The target is an ArsR family transcriptional regulator from Halobacteria: MKFKVVPEPAPSIDRIAEVQRAVPLVPDGETSCCVRVMEQAGVPSQDRAKEWLTFLRALELVEETDGEYRRLPREVDPEALRSAFLQRVYLAEEVVATLDAAEEPLAAETVFERLADRLPQWERLRHTDPESVWRERVNRLLEWACTFGLAERVDGAYAGA

The starting design is an 84-residue minibinder: MEKVIDKLIEKLIELEREVERLESILDSVIDLFKENGLENTEDYRIIVSFLRKQVSYYREAKEEFERSLDELTNRTGYNKKAKQ

Modelled complex:
């Protein structure tokens, strides 16, 4: 299963650990977990907290069972995060591969253009401006790739690390 | 195939909205128990646990349907904007 939503990127994986700590070890419902993420990790809304819960599930730091969420007792390990990001986050592997195959750093718009035919076309009915949504998601994927050490910024563009 | 895919997308959006409605029902039930001071009862635990399982089941079904549509549209080259 691949997860399409990533939260606002952070410059360090320490933020991931901070948000994960807000999720309880004993399973609890989504609303309760979102409130904990908002209050304990400073996430500004329930919608942003849901994005974080989804991302933490993708990174195998949180699990959902029967509508309840719990923190997995795992340390935040950079190598495990890189592997989970590439395998479980939609388009993450393709974004990194696009950078790795390039002979020069690529602007985010160029990465988006090279991946445009891979984007879910049905999202037109779901969003007012589906290209804007996916440009933002690609932007976030590039920044998370930098945070995980899979990419680097080079003068406003991105290169493979 | 494009016409069929258009209809499948419409059905996925319908399912997504039904999941949202079920989530709202769950929240209302939780609020009802809390407003009456009953959130520490066995009845609360049973009813809320059941509703959470239903929400989880339908979310999973929606996610699997979405995955299937992603695969179908990729394999067939479906593009709603194409050929302008």
């Amino acid at each position: 299963m691949k997860f399409k939503v990533v939260p606002e990127p952070a410059p360090s994986i320490d933020r991931i650990a901070e948000v994960q700590r807000a999720v309880p070890l004993v399973p609890d419902g989504e609303t309760s977990c979102c409130v904990r993420v908002m209050e304990q990790a400073g996430v500004p809304s329930q919608d942003r907290a849901k994005e974080w819960l989804t991302f933490l599930r993708a990174l195998e730091l949180v699990e959902e069972t029967d509508g309840e969420y719990r923190r997995l007792p795992r340390e935040v390990d950079p190598e495990a995060l890189r592997s989970a990001f590439l395998q479980r986050v939609y388009l993450a592997e393709e974004v990194v591969a696009t950078l790795d195959a390039a002979e020069e750093p690529l602007a985010a718009e160029t990465v988006f253009e090279r991946l445009a035919d891979r984007l879910p076309q049905w999202e037109r009915l779901r969003h007012t401006d589906p290209e804007s949504v996916w440009r933002e998601r690609v932007n976030r994927l590039l920044e998370w790739a930098c945070t995980f050490g899979l990419a680097e910024r080079v003068d406003g563009a991105y290169a493979g690390a | 195939m494009e016409k069929v895919i258009d209809k499948l997308i419409e059905k996925l959006i319908e399912l997504e909205r039904e999941v949202e409605r079920l989530e709202s029902i769950l929240d209302s039930v939780i609020d009802l128990f809390k407003e009456n001071g009953l959130e520490n009862t066995e009845d609360y635990r049973i009813i809320v646990s059941f509703l959470r399982k239903q929400v989880s089941y339908y979310r999973e079904a929606k996610e699997e349907f979405e995955r299937s549509l992603d695969e179908l549209t990729n394999r067939t080259g479906y593009n709603k904007k194409a050929k302008q």

The binder's first helix lies against target Trp122, Leu125 and Arg126. Its second runs from an acidic patch around target Glu64 and Asp66 to the target's N-terminus and Trp122, and its third meets target Gln121. All structures and binding outcomes here are computed, not measured. Each mutant is compared with the baseline, the best design so far.

## Mutant 1

True or false: Thr73 to Ser with Lys80 to Glu costs the binder some binding.

Result: False; predicted binding is retained, and the baseline stays. Position 73 has no lasting target contact either way. In helix 3, Lys80 grazes target Gln121, whereas Glu80 lies against target Asp117, with no evident net cost from the like charges.

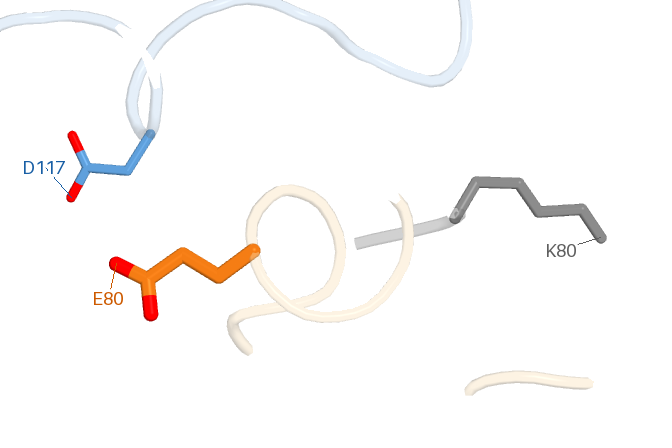
Lys80 to Glu near target Asp117, with the old side chain gray, the new one orange and target residues blue. In every panel, a dashed line is a polar contact in that particular model; the discussion ignores those that don't recur across predictions.

## Mutant 2

Compared with the baseline, does Asn79 to Glu improve binding?

Result: No, predicted binding declines. Asn79 in helix 3 rests against target Gln121. The mutant cannot be placed reliably, so repulsion from nearby target Asp117 is only a possibility.

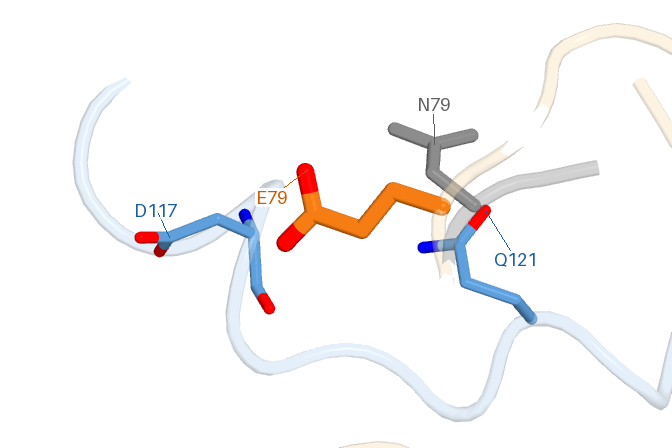
Asn79 to Glu, overlaid on the earlier pose, with target Asp117 and Gln121.

## Mutant 3

Does Arg59 to Ser with Tyr78 to Phe make the binder less effective?

Result: Yes, it is predicted to be less effective. Arg59 in helix 2 forms a salt bridge with target Glu30, while binder Tyr78 only brushes target Gln121. Serine cannot supply that charge pair, a plausible cause, but the mutant's placement is uncertain and neither mutation is tested alone.

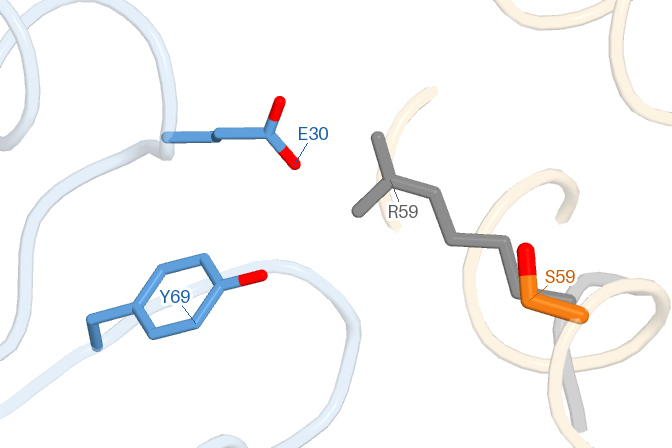
Arg59 to Ser, with target Glu30 and Tyr69.

## Mutant 4

Does Lys53 to Asn make the binder stick better?

Result: No, it makes modelled binding worse. Lys53 in helix 2 lies against target Asp66. A shorter, neutral side chain may suit this acidic patch less well, though no dependable arrangement emerges.

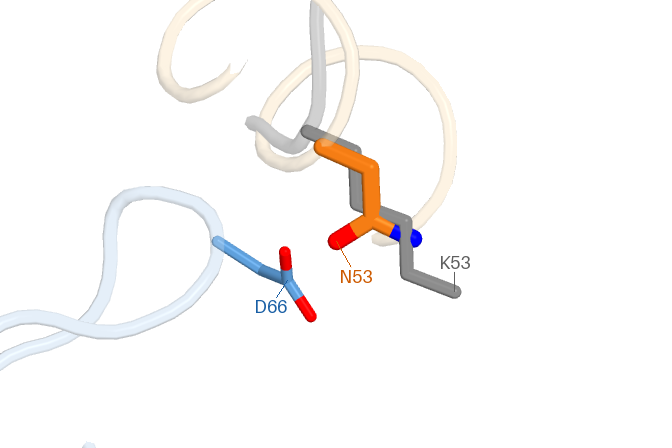
Lys53 to Asn, with target Asp66.

## Mutant 5

True or false: Ser56 to Lys weakens binding.

Result: True, and the predicted loss is large. Ser56 in helix 2 sits against target Asp66 and hydrogen-bonds to target Glu64 and the Gly67 backbone. The mutant has no reliable placement; lysine is probably too long here despite its complementary charge.

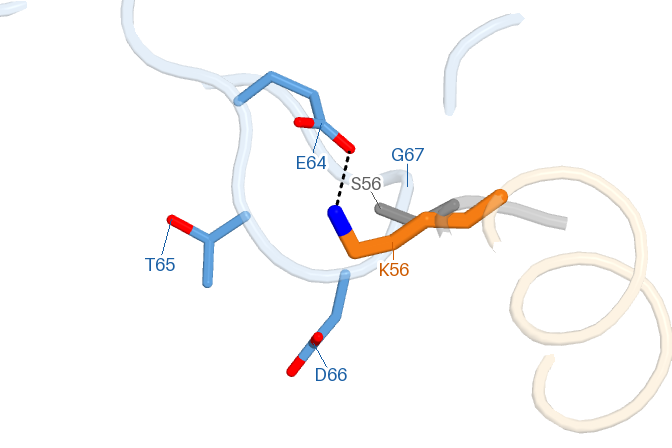
Ser56 to Lys, with target Glu64, Thr65, Asp66 and Gly67.

## Mutant 6

Does Ile9 to Phe with Ser56 to Asn bind better than the baseline?

Result: No, computed binding declines sharply. Ile9 in helix 1 nestles against target Trp122 and Leu125. Both mutations add bulk, and one removes the hydrogen-bonding hydroxyl of binder Ser56. Either could be responsible, and the new contacts are uncertain.

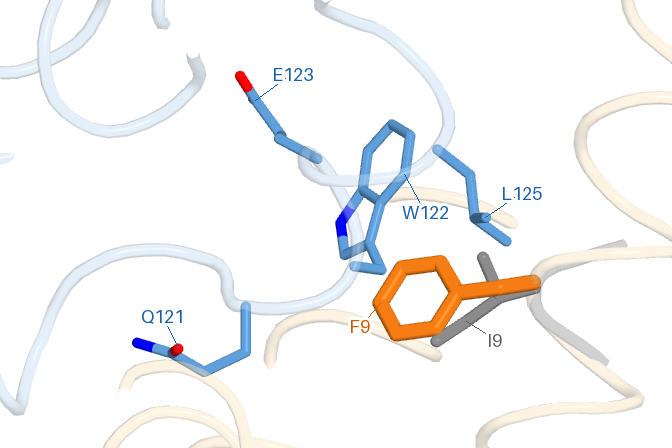
Ile9 to Phe, overlaid on the earlier pose, with target Trp122 and Leu125.

## Mutant 7

Does Arg67 to Tyr render the binder less effective?

Result: No, it is predicted to be more effective and becomes the baseline. Arg67 in helix 2 hardly reaches target Met1, whereas tyrosine lies against Met1 and Lys2, its ring probably offering a better packing surface. Binder Asn79 gains a hydrogen bond to the target Gln121 backbone, and binder Lys83 a salt bridge with target Asp117, while binder Ile9 loses touch with target Leu125.

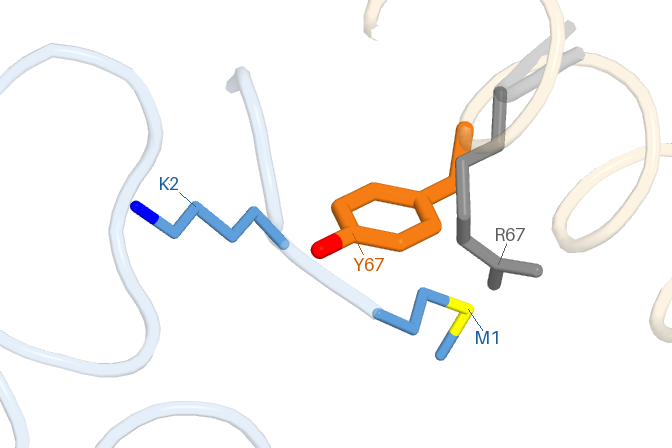
Arg67 to Tyr, with target Met1 and Lys2.

## Mutant 8

In your view, does Asn79 to Met strengthen binding?

Result: No, it worsens predicted binding. Methionine still touches target Gln121 but cannot make asparagine's hydrogen bond to its backbone, and binder Lys83 loses its salt bridge. These losses seem to outweigh gains elsewhere, including a bridge from binder Arg52 to target Glu68.

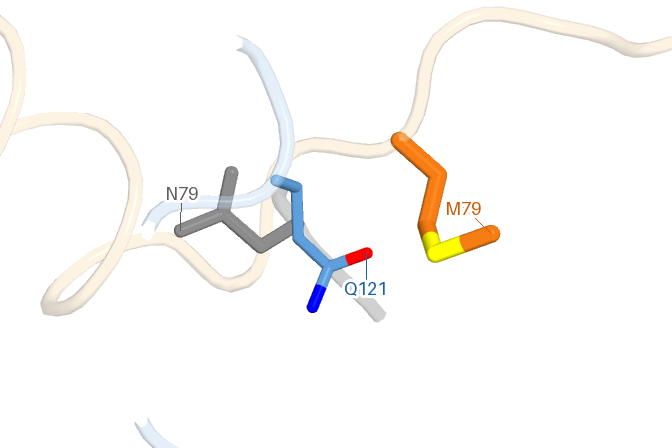
Asn79 to Met, with target Gln121.

## Mutant 9

True or false: Glu10 to His with Glu63 to Asp sacrifices some binding.

Result: False; predicted binding rises, and both mutations join the baseline. In helix 1, His10 grazes target Leu125, where glutamate had no steady contact. In helix 2, Asp63 stays against target Met1 but gives up a salt bridge with target Arg57, while binder Arg52 gains one with target Glu68. These mixed changes do not reveal which mutation helps.

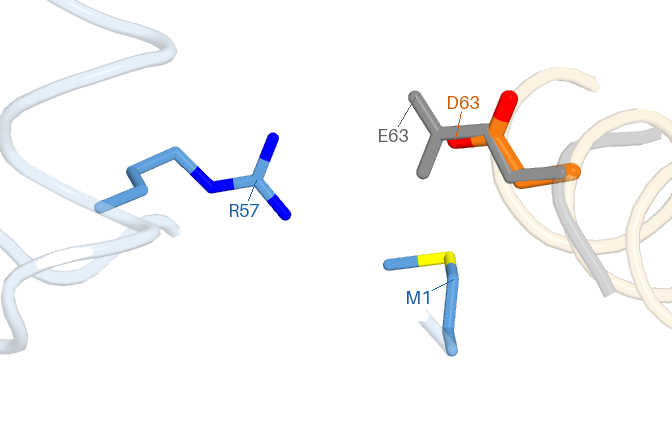
Glu63 to Asp, with target Met1 and Arg57.

## Mutant 10

Against the baseline, does Asn79 to Gln with Lys83 to His improve binding?

Result: No, modelled binding declines. Glutamine keeps the amide but loses the hydrogen bond to the target Gln121 backbone, perhaps through its extra length. In the binder's tail, His83 loses lysine's contacts with target Ala116, Asp117 and Gln121. Either loss could matter.

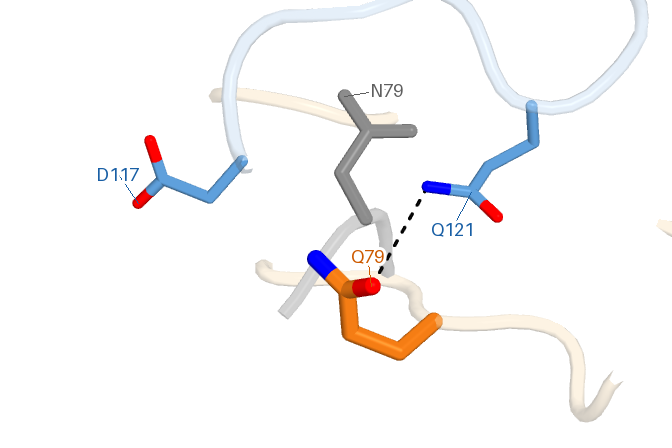
Asn79 to Gln, with target Asp117 and Gln121.

## Mutant 11

Is the binder less effective with Ala82 to Val?

Result: No; it is predicted to be about equally effective, so alanine stays. Valine in helix 3 makes fuller contact with target Gln121, but extra nonpolar surface against this polar residue apparently adds little.

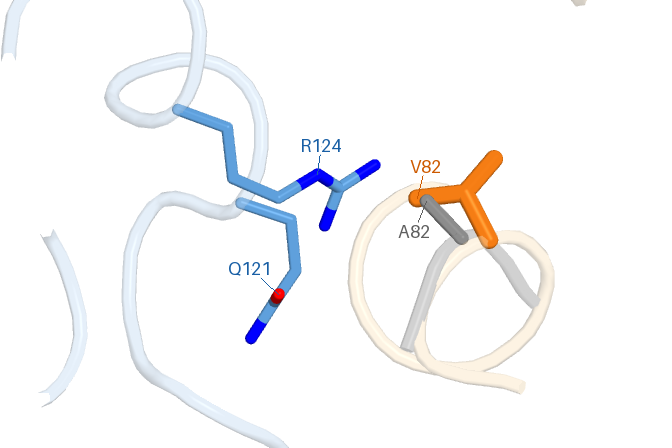
Ala82 to Val, with target Gln121 and Arg124.

## Mutant 12

Does Asn79 to Glu help the current baseline stick?

Result: No, it makes predicted binding far worse. Glutamate only skims target Gln121. Unlike asparagine, its side chain cannot donate a hydrogen bond to that backbone, which probably contributes to the loss.

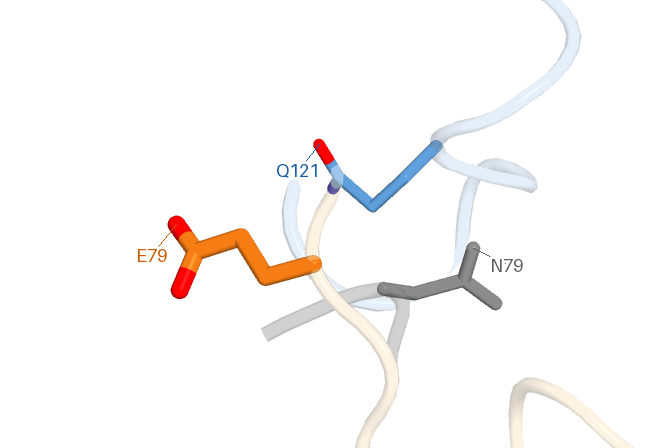
Asn79 to Glu, with target Gln121.

## Mutant 13

True or false: Ile9 to Ala costs the binder some affinity.

Result: False; it gains predicted affinity and becomes the baseline. Alanine keeps contact with target Trp122 but not Leu125. Binder Glu66 now rests against target Lys4, and binder Arg52 leaves target Gly29. A smaller side chain may let the helices settle better, though the contacts do not establish this.

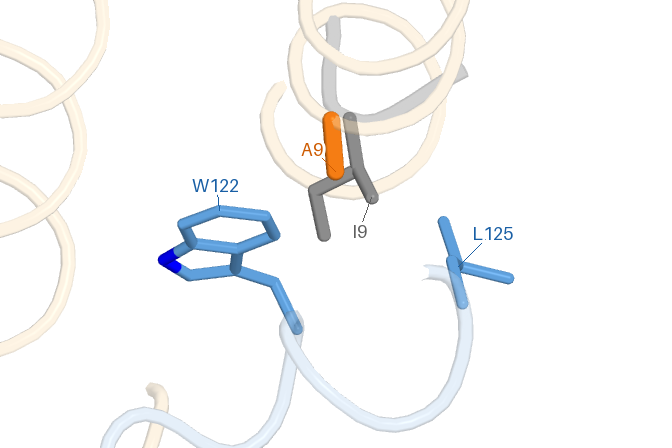
Ile9 to Ala, with target Trp122 and Leu125.

## Mutant 14

Does Lys83 to Asn improve on the baseline?

Result: No, computed binding is on a par, and lysine stays. Asparagine loses target Gln121 but still touches Ala116, and a hydrogen bond to target Asp117 replaces the salt bridge, apparently an adequate substitute.

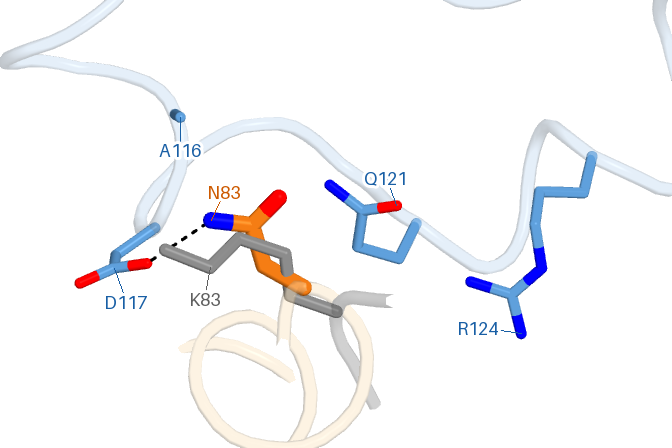
Lys83 to Asn, with target Ala116, Asp117, Gln121 and Arg124.

## Mutant 15

Does Ser56 to Arg with Lys83 to Thr leave the binder less effective?

Result: Yes, it is predicted to be far less effective. Arg56 forms a salt bridge with target Glu64 but loses the bond to the Gly67 backbone and approaches positively charged target Arg57. Binder Glu60 nears like-charged target Glu64, and binder Arg59 loses its hydrogen bond to target Tyr69. Thr83 retains only target Gln121. Mutant 5 suggests that bulk at position 56 is costly, but both mutations may contribute.

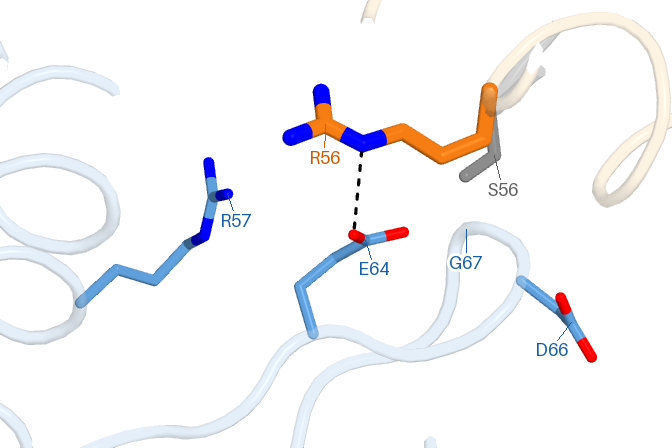
Ser56 to Arg, with target Arg57, Glu64, Asp66 and Gly67.

## Mutant 16

Would you expect Asp27 to Ala to tighten binding?

Result: No, predicted binding stays roughly where it is, and aspartate remains. Asp27 in helix 1 only brushes target Thr31 and alanine makes no lasting contact, suggesting a peripheral position.

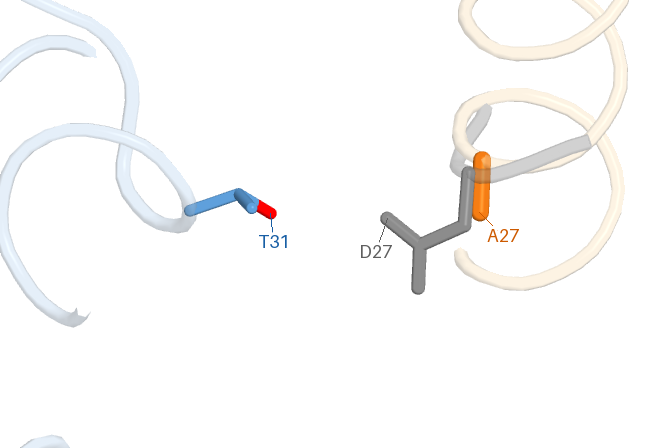
Asp27 to Ala, with target Thr31.

## What the target wants

The best design comes from mutant 13 and is predicted to bind far better than the start. It carries Ile9 to Ala, Glu10 to His, Glu63 to Asp and Arg67 to Tyr: MEKVIDKLAHKLIELEREVERLESILDSVIDLFKENGLENTEDYRIIVSFLRKQVSYYREAKDEFEYSLDELTNRTGYNKKAKQ

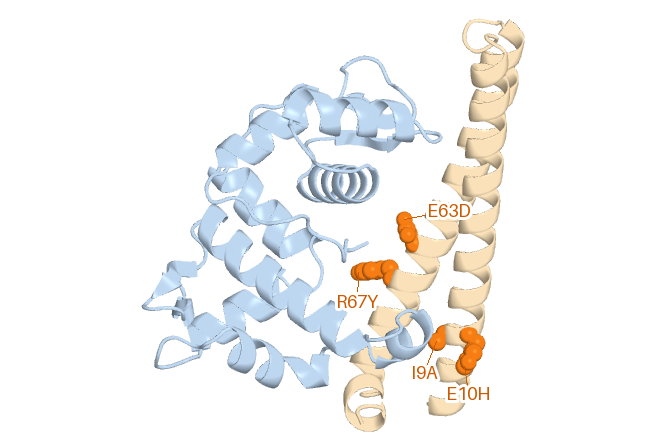
The final complex, with the target pale blue, the binder pale orange and side chains that differ from the start as orange spheres.

Along helix 2, the predictions favor a small hydrogen-bonding serine at 56, flanked by positive Arg52, Lys53 and Arg59 facing target Glu68, Asp66 and Glu30. They also favor an aromatic tyrosine at 67 against target Met1. Binder Glu16, Glu66 and Asp70 supply salt bridges to target Arg126 or Lys4, though no mutant tests them.

In helix 1, small Ala9 is preferred against target Trp122, while binder His10 is supported only together with Asp63 in helix 2. Near the binder's C-terminus, the predictions favor the short amide of Asn79 for the target Gln121 backbone, and accept lysine or asparagine at 83 for target Asp117. They argue against long side chains at binder position 56, longer replacements for Asn79 and, more tentatively, removing the positive charge at 53 or 59.